The target is a bacterial nucleotidyltransferase domain-containing protein, with this sequence: MPTALEMKPEEWRKFKPGRKVATRAAQSKYLKKRRAKGLELAKKASLLLRQRYGAKRVVLFGSLARTKTFSSWSDIDLAAWGIAPDKFFSAVAAVTGLSPDFRIDLVEPDTCREAMKDSIQKHGIEI

The starting design is a 64-residue helical minibinder: MRARAFRRFIRDDDPSSEEALRILKRLRRYMGPRDIRELLDVFLEYFPDARDNPEARRLYRELV

Co-folded model of the target and the binder:
């Protein structure tokens, strides 16, 4: 047991026959679970934004909204309408504090960069 | 404007300098450099010791 724990990560690959197929299947299953967890957290953030910060509309966009671009490091990107300007930074702080597992970004859709406005419009999912 | 709202956030929510800087770094992804520069100036007004913070200095340079 101590000897196996001293092995370098690359040596671990040598001990797992069929690792390529099993690793791909395990990674796919992991990403599906992580995406589902991210979606649930996005819904929790949306409820928080509507209940405490006056958001009237919340849209999920970015890689979490687009299955093919989602990875284990993908952010949760939210756009929200209706939050008063003097509450916006408090709302940002609140959603970023919801989970250590995901980076959650909050955007003002009327004032963000044009490329981001396009992503929200083309790929956004209302939540 | 945004500077006024950020002052109110700092005053009312009383964040640490680390929390406030982290928020600025996240907002950099979608706000223009002039907007972030203005907020960073407000940040340094409330947290003058952060002028020596390497992350705050780097953010300032990226906005020039």
């Amino acid at each position: 047991m101590p000897t196996a724990l001293e092995m370098k990560p690359e040596e671990w690959r040598k001990f797992k026959p069929g690792r390529k197929v099993a690793t791909r299947a395990a990674q796919s299953k992991y990403l599906k679970k992580r995406r589902a967890k991210g979606l649930e957290l996005a819904k929790k953030a949306s409820l928080l934004l509507r209940q405490r910060y006056g958001a009237k509309r919340v849209v999920l966009f970015g890689s979490l909204a687009r299955t093919k671009t989602f990875s284990s490091w993908s952010d949760i990107d939210l756009a929200a309408w209706g939050i008063a300007p003097d509450k916006f930074f408090s709302a940002v702080a609140a959603v970023t504090g919801l989970s250590p597992d995901f980076r959650i970004d909050l955007v003002e859709p009327d004032t963000c960069r044009e490329a981001m406005k396009d992503s929200i419009q083309k790929h956004g999912i209302e939540i | 404007m945004r500077a006024r709202a950020f002052r109110r956030f700092i005053r009312d929510d009383d964040p640490s300098s680390e929390e406030a800087l982290r928020i600025l770094k996240r907002l950099r992804r979608y706000m223009g450099p002039r907007d972030i520069r203005e907020l960073l100036d407000v940040f340094l007004e409330y947290f003058p010791d952060a002028r020596d913070n390497p992350e705050a200095r780097r953010l300032y340079r990226e906005l020039v």

On the target, the site includes a helical face bearing Asp86, Phe88, Phe89, Ser90, Val92 and Ala93. Nearby strands and loops present an acidic cluster (Asp75, Asp77 and Asp105) along with Arg103, Val107, Glu108, Thr111, Arg113 and Met116. Every structure and outcome here comes from prediction, and none from measurement. Each round edits the best design so far and is compared with it, and replacements carry forward only when the design improves.

Is predicted binding worse or better with p.Arg8Leu + p.Leu27Phe? In the binder's first helix, Arg8 forms a salt bridge with target Asp86, while in its second, Leu27 rests on target Phe88 and Phe89.

Worse. The variant cannot be placed reliably on the target. Leucine gives up the charge pairing and phenylalanine may crowd the aromatic face, but either could be responsible.

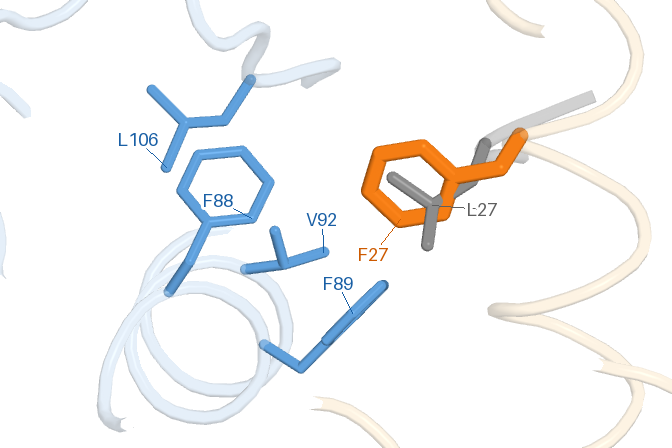
The p.Leu27Phe replacement beside target Phe88, Phe89, Val92 and Leu106, with the old side chain gray, the new one orange and target residues blue. Only one of the repeated predictions is pictured each time, with dashes for its possible hydrogen bonds; the text follows the consensus of the predictions, so the two can differ.

Is the p.Phe9Met variant predicted to bind more tightly than the best design so far? Binder Phe9, in the first helix, lies against target Phe89, Ser90 and Ala93.

No, predicted binding is far weaker, and no dependable arrangement emerges. Methionine is hydrophobic too, so the broad, rigid ring is probably what suits this surface.

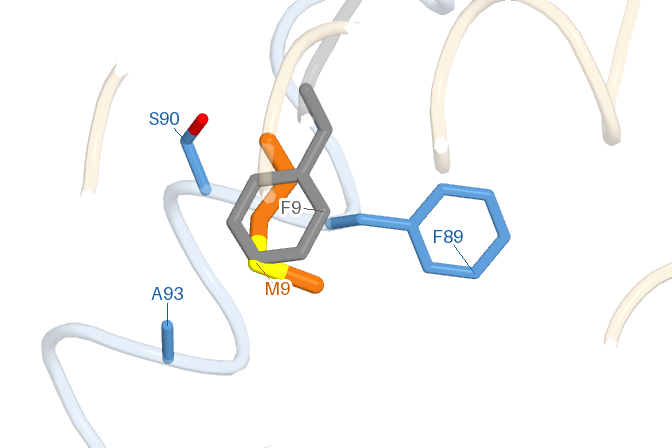
The p.Phe9Met replacement with target Phe89, Ser90 and Ala93.

What is the expected outcome of p.Phe9His + p.Arg29Ser? Binder Phe9 covers the helical face, and Arg29, in the second helix, pairs with target Asp75, Asp77 and Asp105.

Binding is expected to diminish. The model is unsure where this binder sits. Histidine is smaller and more polar than phenylalanine, and serine lacks arginine's reach and charge, so both could contribute.

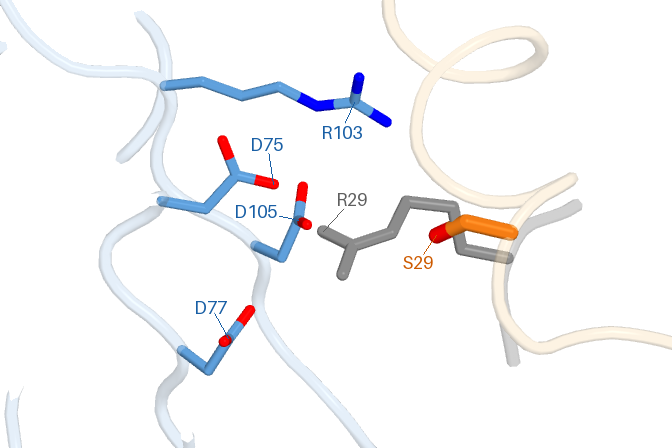
The p.Arg29Ser replacement with target Asp75, Asp77, Arg103 and Asp105.

How does p.Ile23Met change predicted binding? Binder Ile23, in the second helix, touches target Val92 and Ala93.

It boosts predicted binding, and Met23 carries forward. The new residue keeps those contacts and also meets target Phe89. Its longer, unbranched chain likely reaches hydrophobic surface that isoleucine misses.

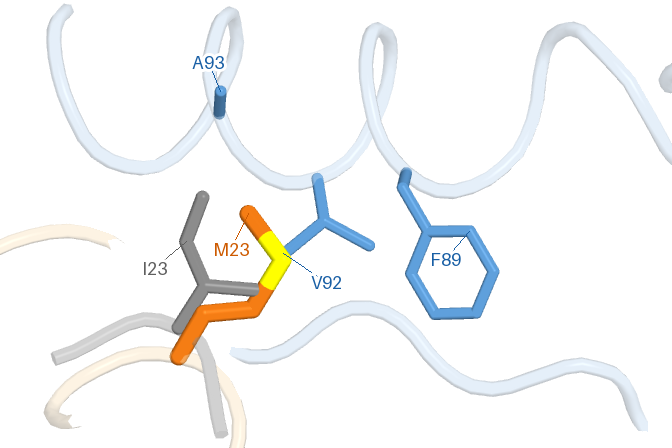
The p.Ile23Met replacement with target Phe89, Val92 and Ala93.

Does p.Arg2Asn + p.Arg8Asn + p.Leu27Phe give better predicted affinity than the best design so far? Near the binder's N-terminus, Arg2 pairs with target Glu108 and hydrogen-bonds to Thr111. Binder Arg8 pairs with target Asp86, and binder Leu27 meets target Phe88 and Phe89.

No, predicted affinity is much poorer, with no trustworthy placement. Short, neutral asparagines cannot preserve the salt bridges, and the larger ring may fit badly. The effects cannot be separated.

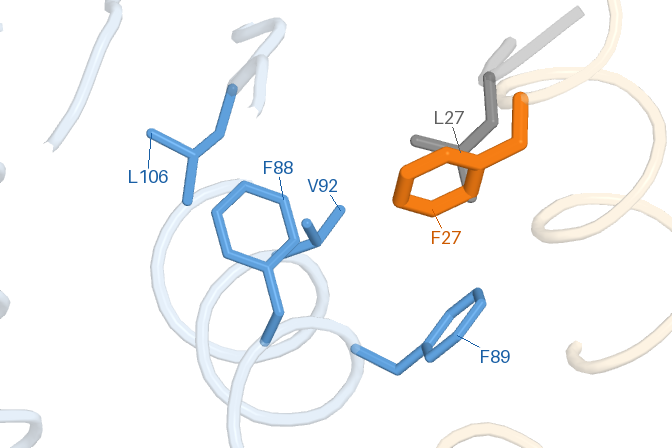
The p.Leu27Phe replacement with target Phe88, Phe89, Val92 and Leu106.

In the model, does p.Arg26Tyr tighten or loosen the complex? Binder Arg26, in the second helix, forms salt bridges with target Asp75 and Asp105 while lying against the like-charged Arg103.

It loosens the modelled complex greatly, leaving its geometry uncertain. Any relief of repulsion is apparently outweighed by losing the positive charge beside the aspartates, and the stiff ring may add a problem of fit.

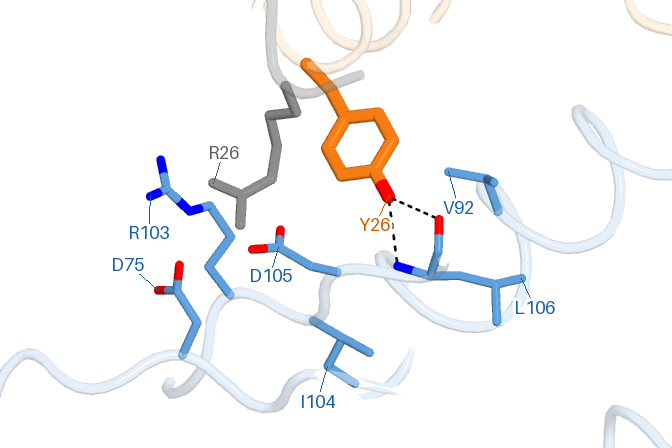
The p.Arg26Tyr replacement with target Asp75, Val92, Arg103, Ile104, Asp105 and Leu106.

Is predicted binding worse or better with p.Tyr30Phe? At the end of the binder's second helix, Tyr30 hydrogen-bonds to target Asp105 and rests on Asp105, Val107 and Met116. Its backbone bonds to that of target Arg113.

Better, so Phe30 stays. The hydrogen bond to Asp105 disappears, while the packing and backbone bond remain. The ring seems to be the useful part, and the hydroxyl may cost more to shield from water than its bond repays.

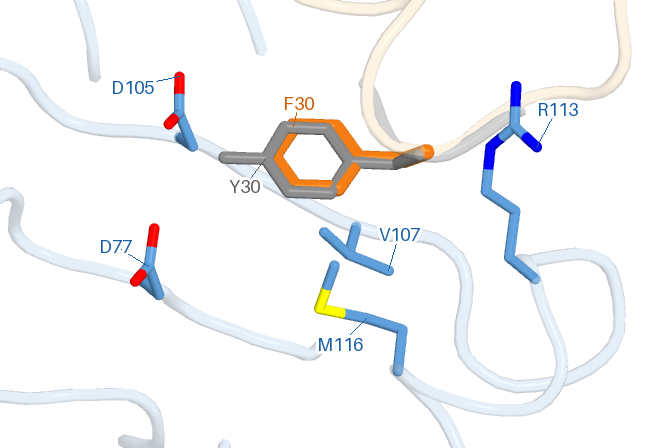
The p.Tyr30Phe replacement with target Asp77, Asp105, Val107, Arg113 and Met116.

Is the p.Arg26Asp variant predicted to bind more tightly? In the current model, binder Arg26 lies against target Arg103, positive charge beside positive charge.

No, predicted binding is weaker. Asp26 does form a salt bridge with target Arg103, and binder Met31 gains contact with target Phe89. However, the negative charge now sits near the target's acidic cluster, which probably matters more than the new pairing.

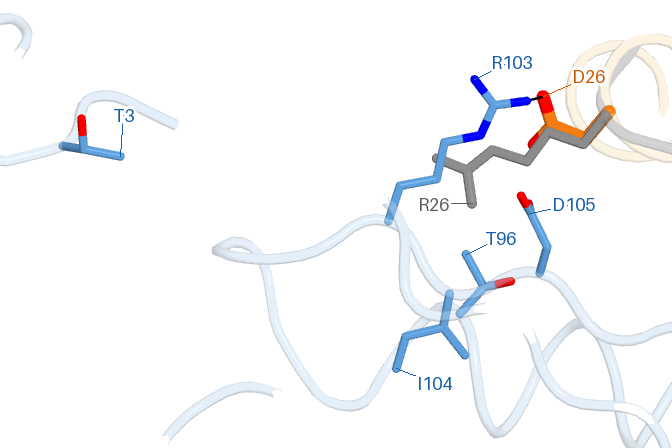
The p.Arg26Asp replacement with target Thr3, Thr96, Arg103, Ile104 and Asp105.

What is the expected outcome of p.Gly32Glu + p.Asp35Ile? Binder Gly32, in the loop after the second helix, only grazes target Arg113, and binder Asp35, in the third helix, has no lasting target contact.

Binding is predicted to improve, and both replacements are kept. Glu32 still only grazes Arg113 and Ile35 finds no steady partner, although binder Met31 now meets target Phe88. The loop may settle differently, but the contacts do not explain the gain or single out either replacement.

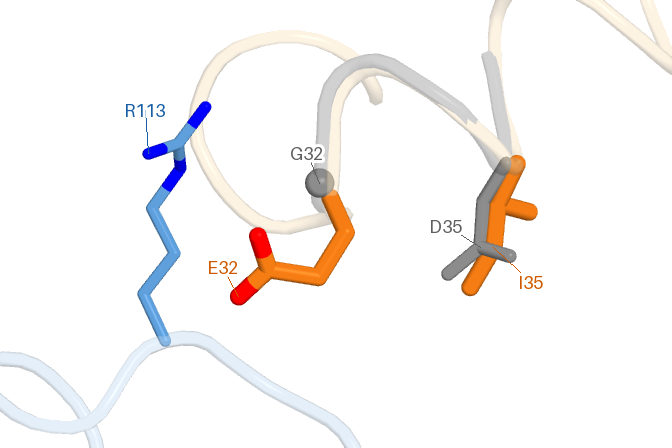
The p.Gly32Glu + p.Asp35Ile replacements with target Arg113.

How does p.Arg26Asn + p.Arg29Phe + p.Phe30Ala change predicted binding? Binder Arg26 meets target Arg103 and Asp105, and binder Arg29 pairs with target Asp75 and Asp105. Binder Phe30 covers target Asp105, Val107 and Met116, with a backbone bond to Arg113.

It erodes predicted binding. Asn26 merely brushes target Arg103, and Phe29 keeps a backbone-mediated bond to Arg113 but no salt bridges. Ala30 retains only target Val107 and Met116, while binder Met31 picks up target Phe89. Leaving the acidic cluster unpaired is a plausible cause, as is losing the ring at position 30.

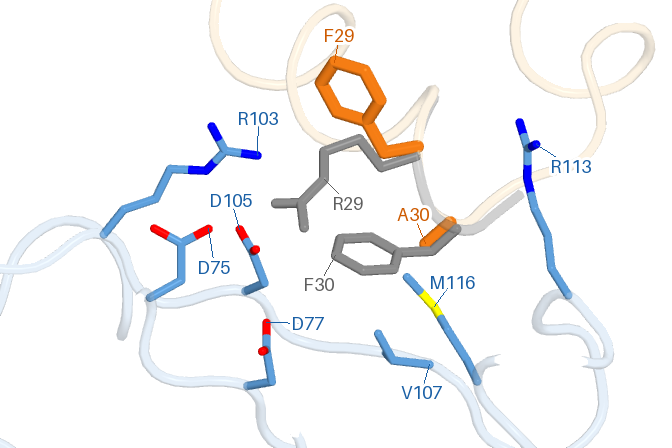
The p.Phe30Ala and p.Arg29Phe replacements with target Asp75, Asp77, Arg103, Asp105, Val107, Arg113 and Met116.

Does p.Phe9Leu + p.Asp13Glu give better predicted affinity? Binder Phe9 spans target Phe89, Ser90 and Ala93, and binder Asp13, further along the first helix, hydrogen-bonds to target Ser90.

No, predicted affinity is far poorer. Leu9 misses Ala93, Glu13 hardly reaches Ser90, and binder Arg2 loses its bond to target Thr111. New contacts from binder Glu32, Pro33 and Ile35 to target Thr111 and Arg113 do not compensate. Both replacements look conservative, which suggests that exact shape matters in this region.

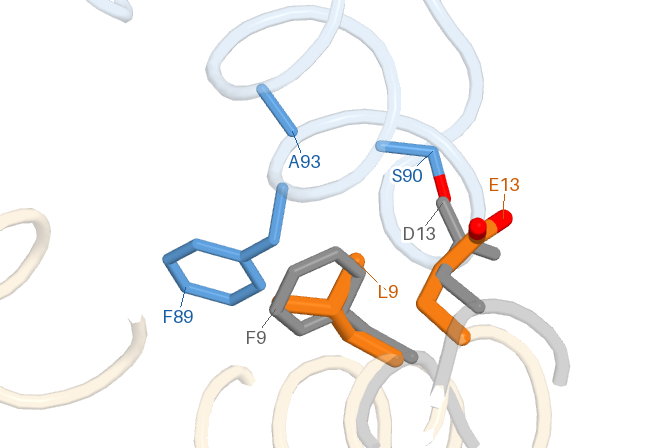
The p.Phe9Leu + p.Asp13Glu replacements with target Phe89, Ser90 and Ala93.

In the model, does p.Arg8Val tighten or loosen the complex? Binder Arg8 lies along target Asp86 and forms a salt bridge with it.

It loosens the modelled complex sharply. Val8 makes only glancing contact with Asp86. This lone replacement suggests that a long, positive side chain is needed, consistent with the earlier leucine and asparagine variants. Valine's branching may also destabilize the helix.

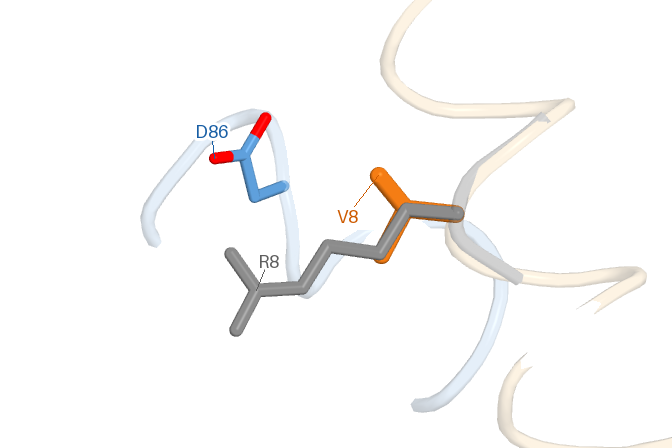
The p.Arg8Val replacement with target Asp86.

Is predicted binding worse or better with p.Arg26Leu + p.Leu39Ile? Binder Arg26 touches target Arg103 and pairs with Asp105, while binder Leu39, in the third helix, rests on target Phe89.

Worse. Ile39 still meets Phe89, but Leu26 only skims target Thr96 and Asp105. Binder Glu32, Pro33 and Ile35 gain contacts at target Thr111 and Arg113, while binder Arg2 loses its bond to Thr111 and binder Met31 leaves target Phe88. The missing salt bridge is a likely cause, though isoleucine may contribute.

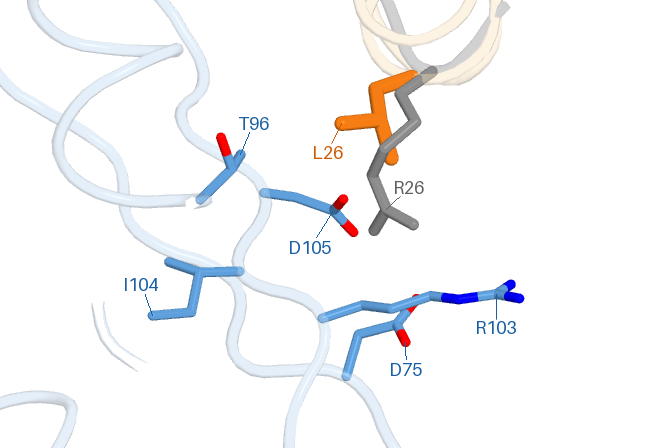
The p.Arg26Leu replacement with target Asp75, Thr96, Arg103, Ile104 and Asp105.

Is the p.Phe6Glu + p.Phe9Trp + p.Phe30His variant predicted to bind more tightly? Binder Phe6 and Phe9, both in the first helix, meet target Phe89, with Phe9 extending to Ser90 and Ala93. Binder Phe30 covers target Asp105, Val107 and Met116.

No, predicted binding is much weaker, and the model settles on no convincing complex. A charge against Phe89, an oversized ring at position 9 and a polar ring at position 30 could each disrupt packing.

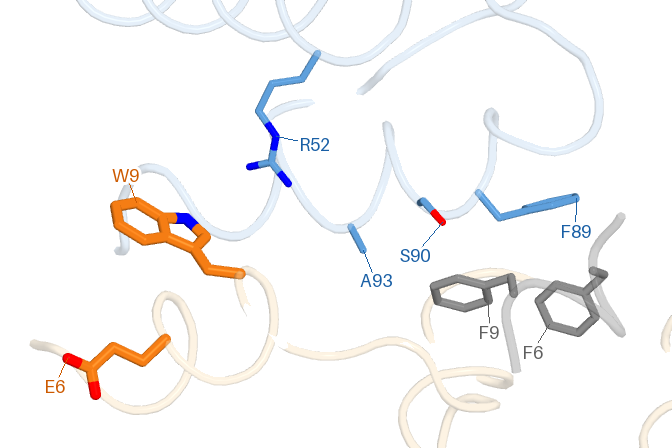
The p.Phe9Trp and p.Phe6Glu replacements, laid onto the earlier design's pose, with target Arg52, Phe89, Ser90 and Ala93.

What is the expected outcome of p.Phe6Arg? Binder Phe6 sits against the ring of target Phe89.

Binding is expected to diminish greatly, with no reliable docking position. Arginine can stack on aromatic rings, but this result and the earlier glutamate variant suggest that the position needs hydrophobic packing and tolerates charge poorly.

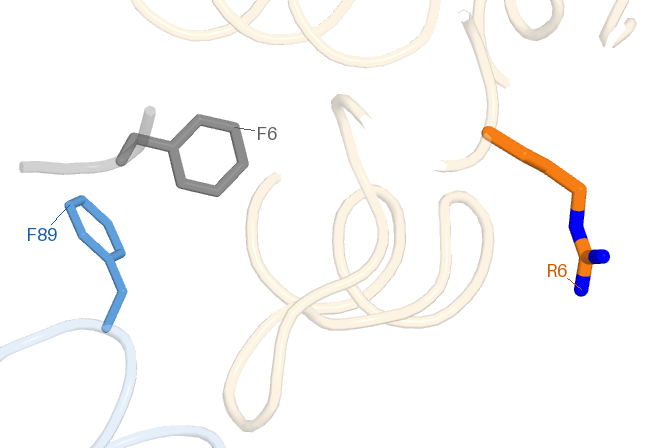
The p.Phe6Arg replacement, laid onto the earlier design's pose, with target Phe89.

How does p.Met1Ser + p.Arg28Ala + p.Tyr60Ala change predicted binding? Binder Met1, at the N-terminus, and Tyr60, in the fifth helix, make no persistent target contact. Binder Arg28, in the second helix, has a backbone-mediated hydrogen bond to target Arg113.

It boosts predicted binding, and all the replacements carry forward. Ala28 keeps that bond, while Ser1 and Ala60 remain without steady partners. Binder Arg2 gains target Pro85 but loses its hydrogen bond to Thr111. Binder Phe30 gains target Phe61, and binder Met31 moves from target Phe88 to Thr111. Removing a positive charge near Arg113 may help the binder settle, but no replacement can be credited individually.

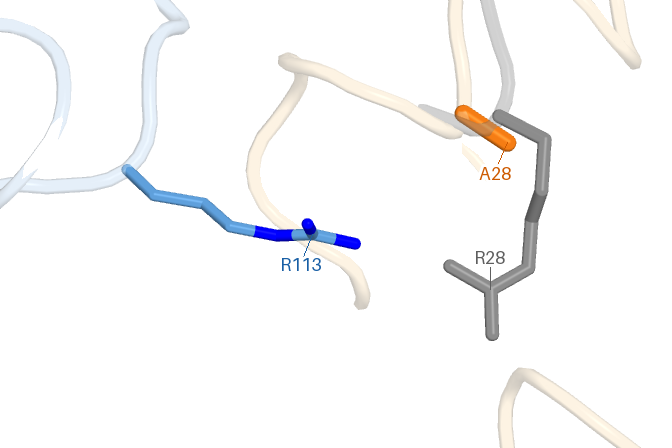
The p.Arg28Ala replacement with target Arg113.

Does p.Arg2Asn + p.Met31Ser + p.Leu39Ile give better predicted affinity? Binder Arg2 lies on target Pro85, Glu108 and Thr111, pairing with Glu108. Binder Met31, in the loop, touches target Thr111 and has a backbone-mediated bond to Arg113, while binder Leu39 meets target Phe89.

No, predicted affinity is far poorer, and the binder's placement becomes doubtful. Asparagine removes a charge, serine removes hydrophobic bulk and isoleucine alters shape, so the loss may be shared.

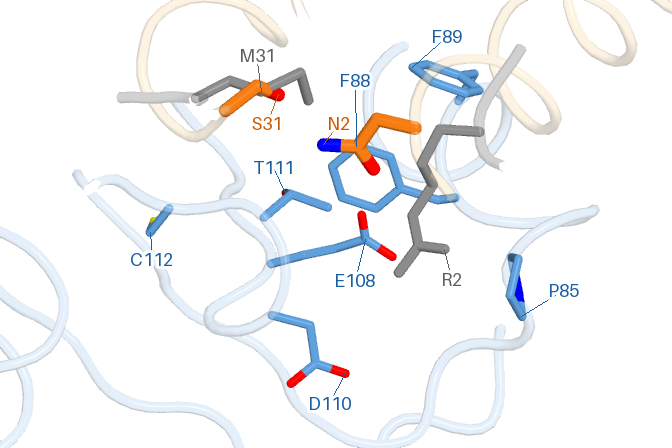
The p.Arg2Asn and p.Met31Ser replacements, laid onto the earlier design's pose, with target Pro85, Phe88, Phe89, Glu108, Asp110, Thr111 and Cys112.

In the model, does p.Arg26Val tighten or loosen the complex? Binder Arg26 pairs with target Asp75 and Asp105 and lies against Arg103.

It loosens the modelled complex. Val26 scarcely contacts Asp105, and the salt bridges are gone. Like the other replacements here, it probably lacks the combination of length and positive charge that suits the acidic cluster.

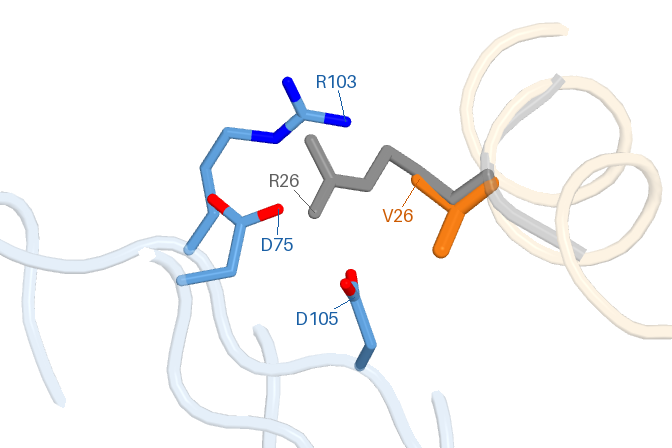
The p.Arg26Val replacement with target Asp75, Arg103 and Asp105.

The best design overall carries p.Met1Ser + p.Ile23Met + p.Arg28Ala + p.Tyr30Phe + p.Gly32Glu + p.Asp35Ile + p.Tyr60Ala. It is predicted to bind far better than the start, with a confidently modelled interface.

Its sequence is: SRARAFRRFIRDDDPSSEEALRMLKRLARFMEPRIIRELLDVFLEYFPDARDNPEARRLARELV

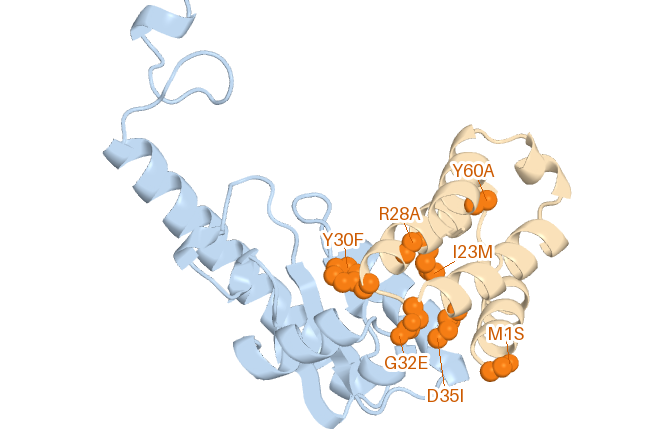
The whole final complex, with the target pale blue, the binder pale orange and side chains that differ from the start as orange spheres.

The predictions favor close hydrophobic packing around target Phe89, supplied by binder Ala5, Phe6, Phe9, Met23, Leu27 and Leu39. Phenylalanine is preferred at positions 6 and 9, and methionine's reach helps at 23. Binder Phe30 suits the separate patch at target Phe61, Val107 and Met116 better without a hydroxyl.

Around this core, they favor long, positive side chains: binder Arg8 by target Asp86, and binder Arg26 and Arg29 by target Asp75 and Asp105. Binder Arg2 pairs with target Glu108, and binder Asp13 bonds to target Ser90. The evidence is firmest at positions 8 and 26, since positions 2, 13 and 29 change only alongside others. Binder residues 28 to 33 and Ile35 meet target Thr111 and Arg113 largely through backbone bonds and packing, and alanine suffices at 28.

The predictions disfavor placing charge against target Phe89, swapping out the ring at binder position 9, shortening the arginines that face acidic residues, and giving up binder Arg26 to relieve its closeness to target Arg103.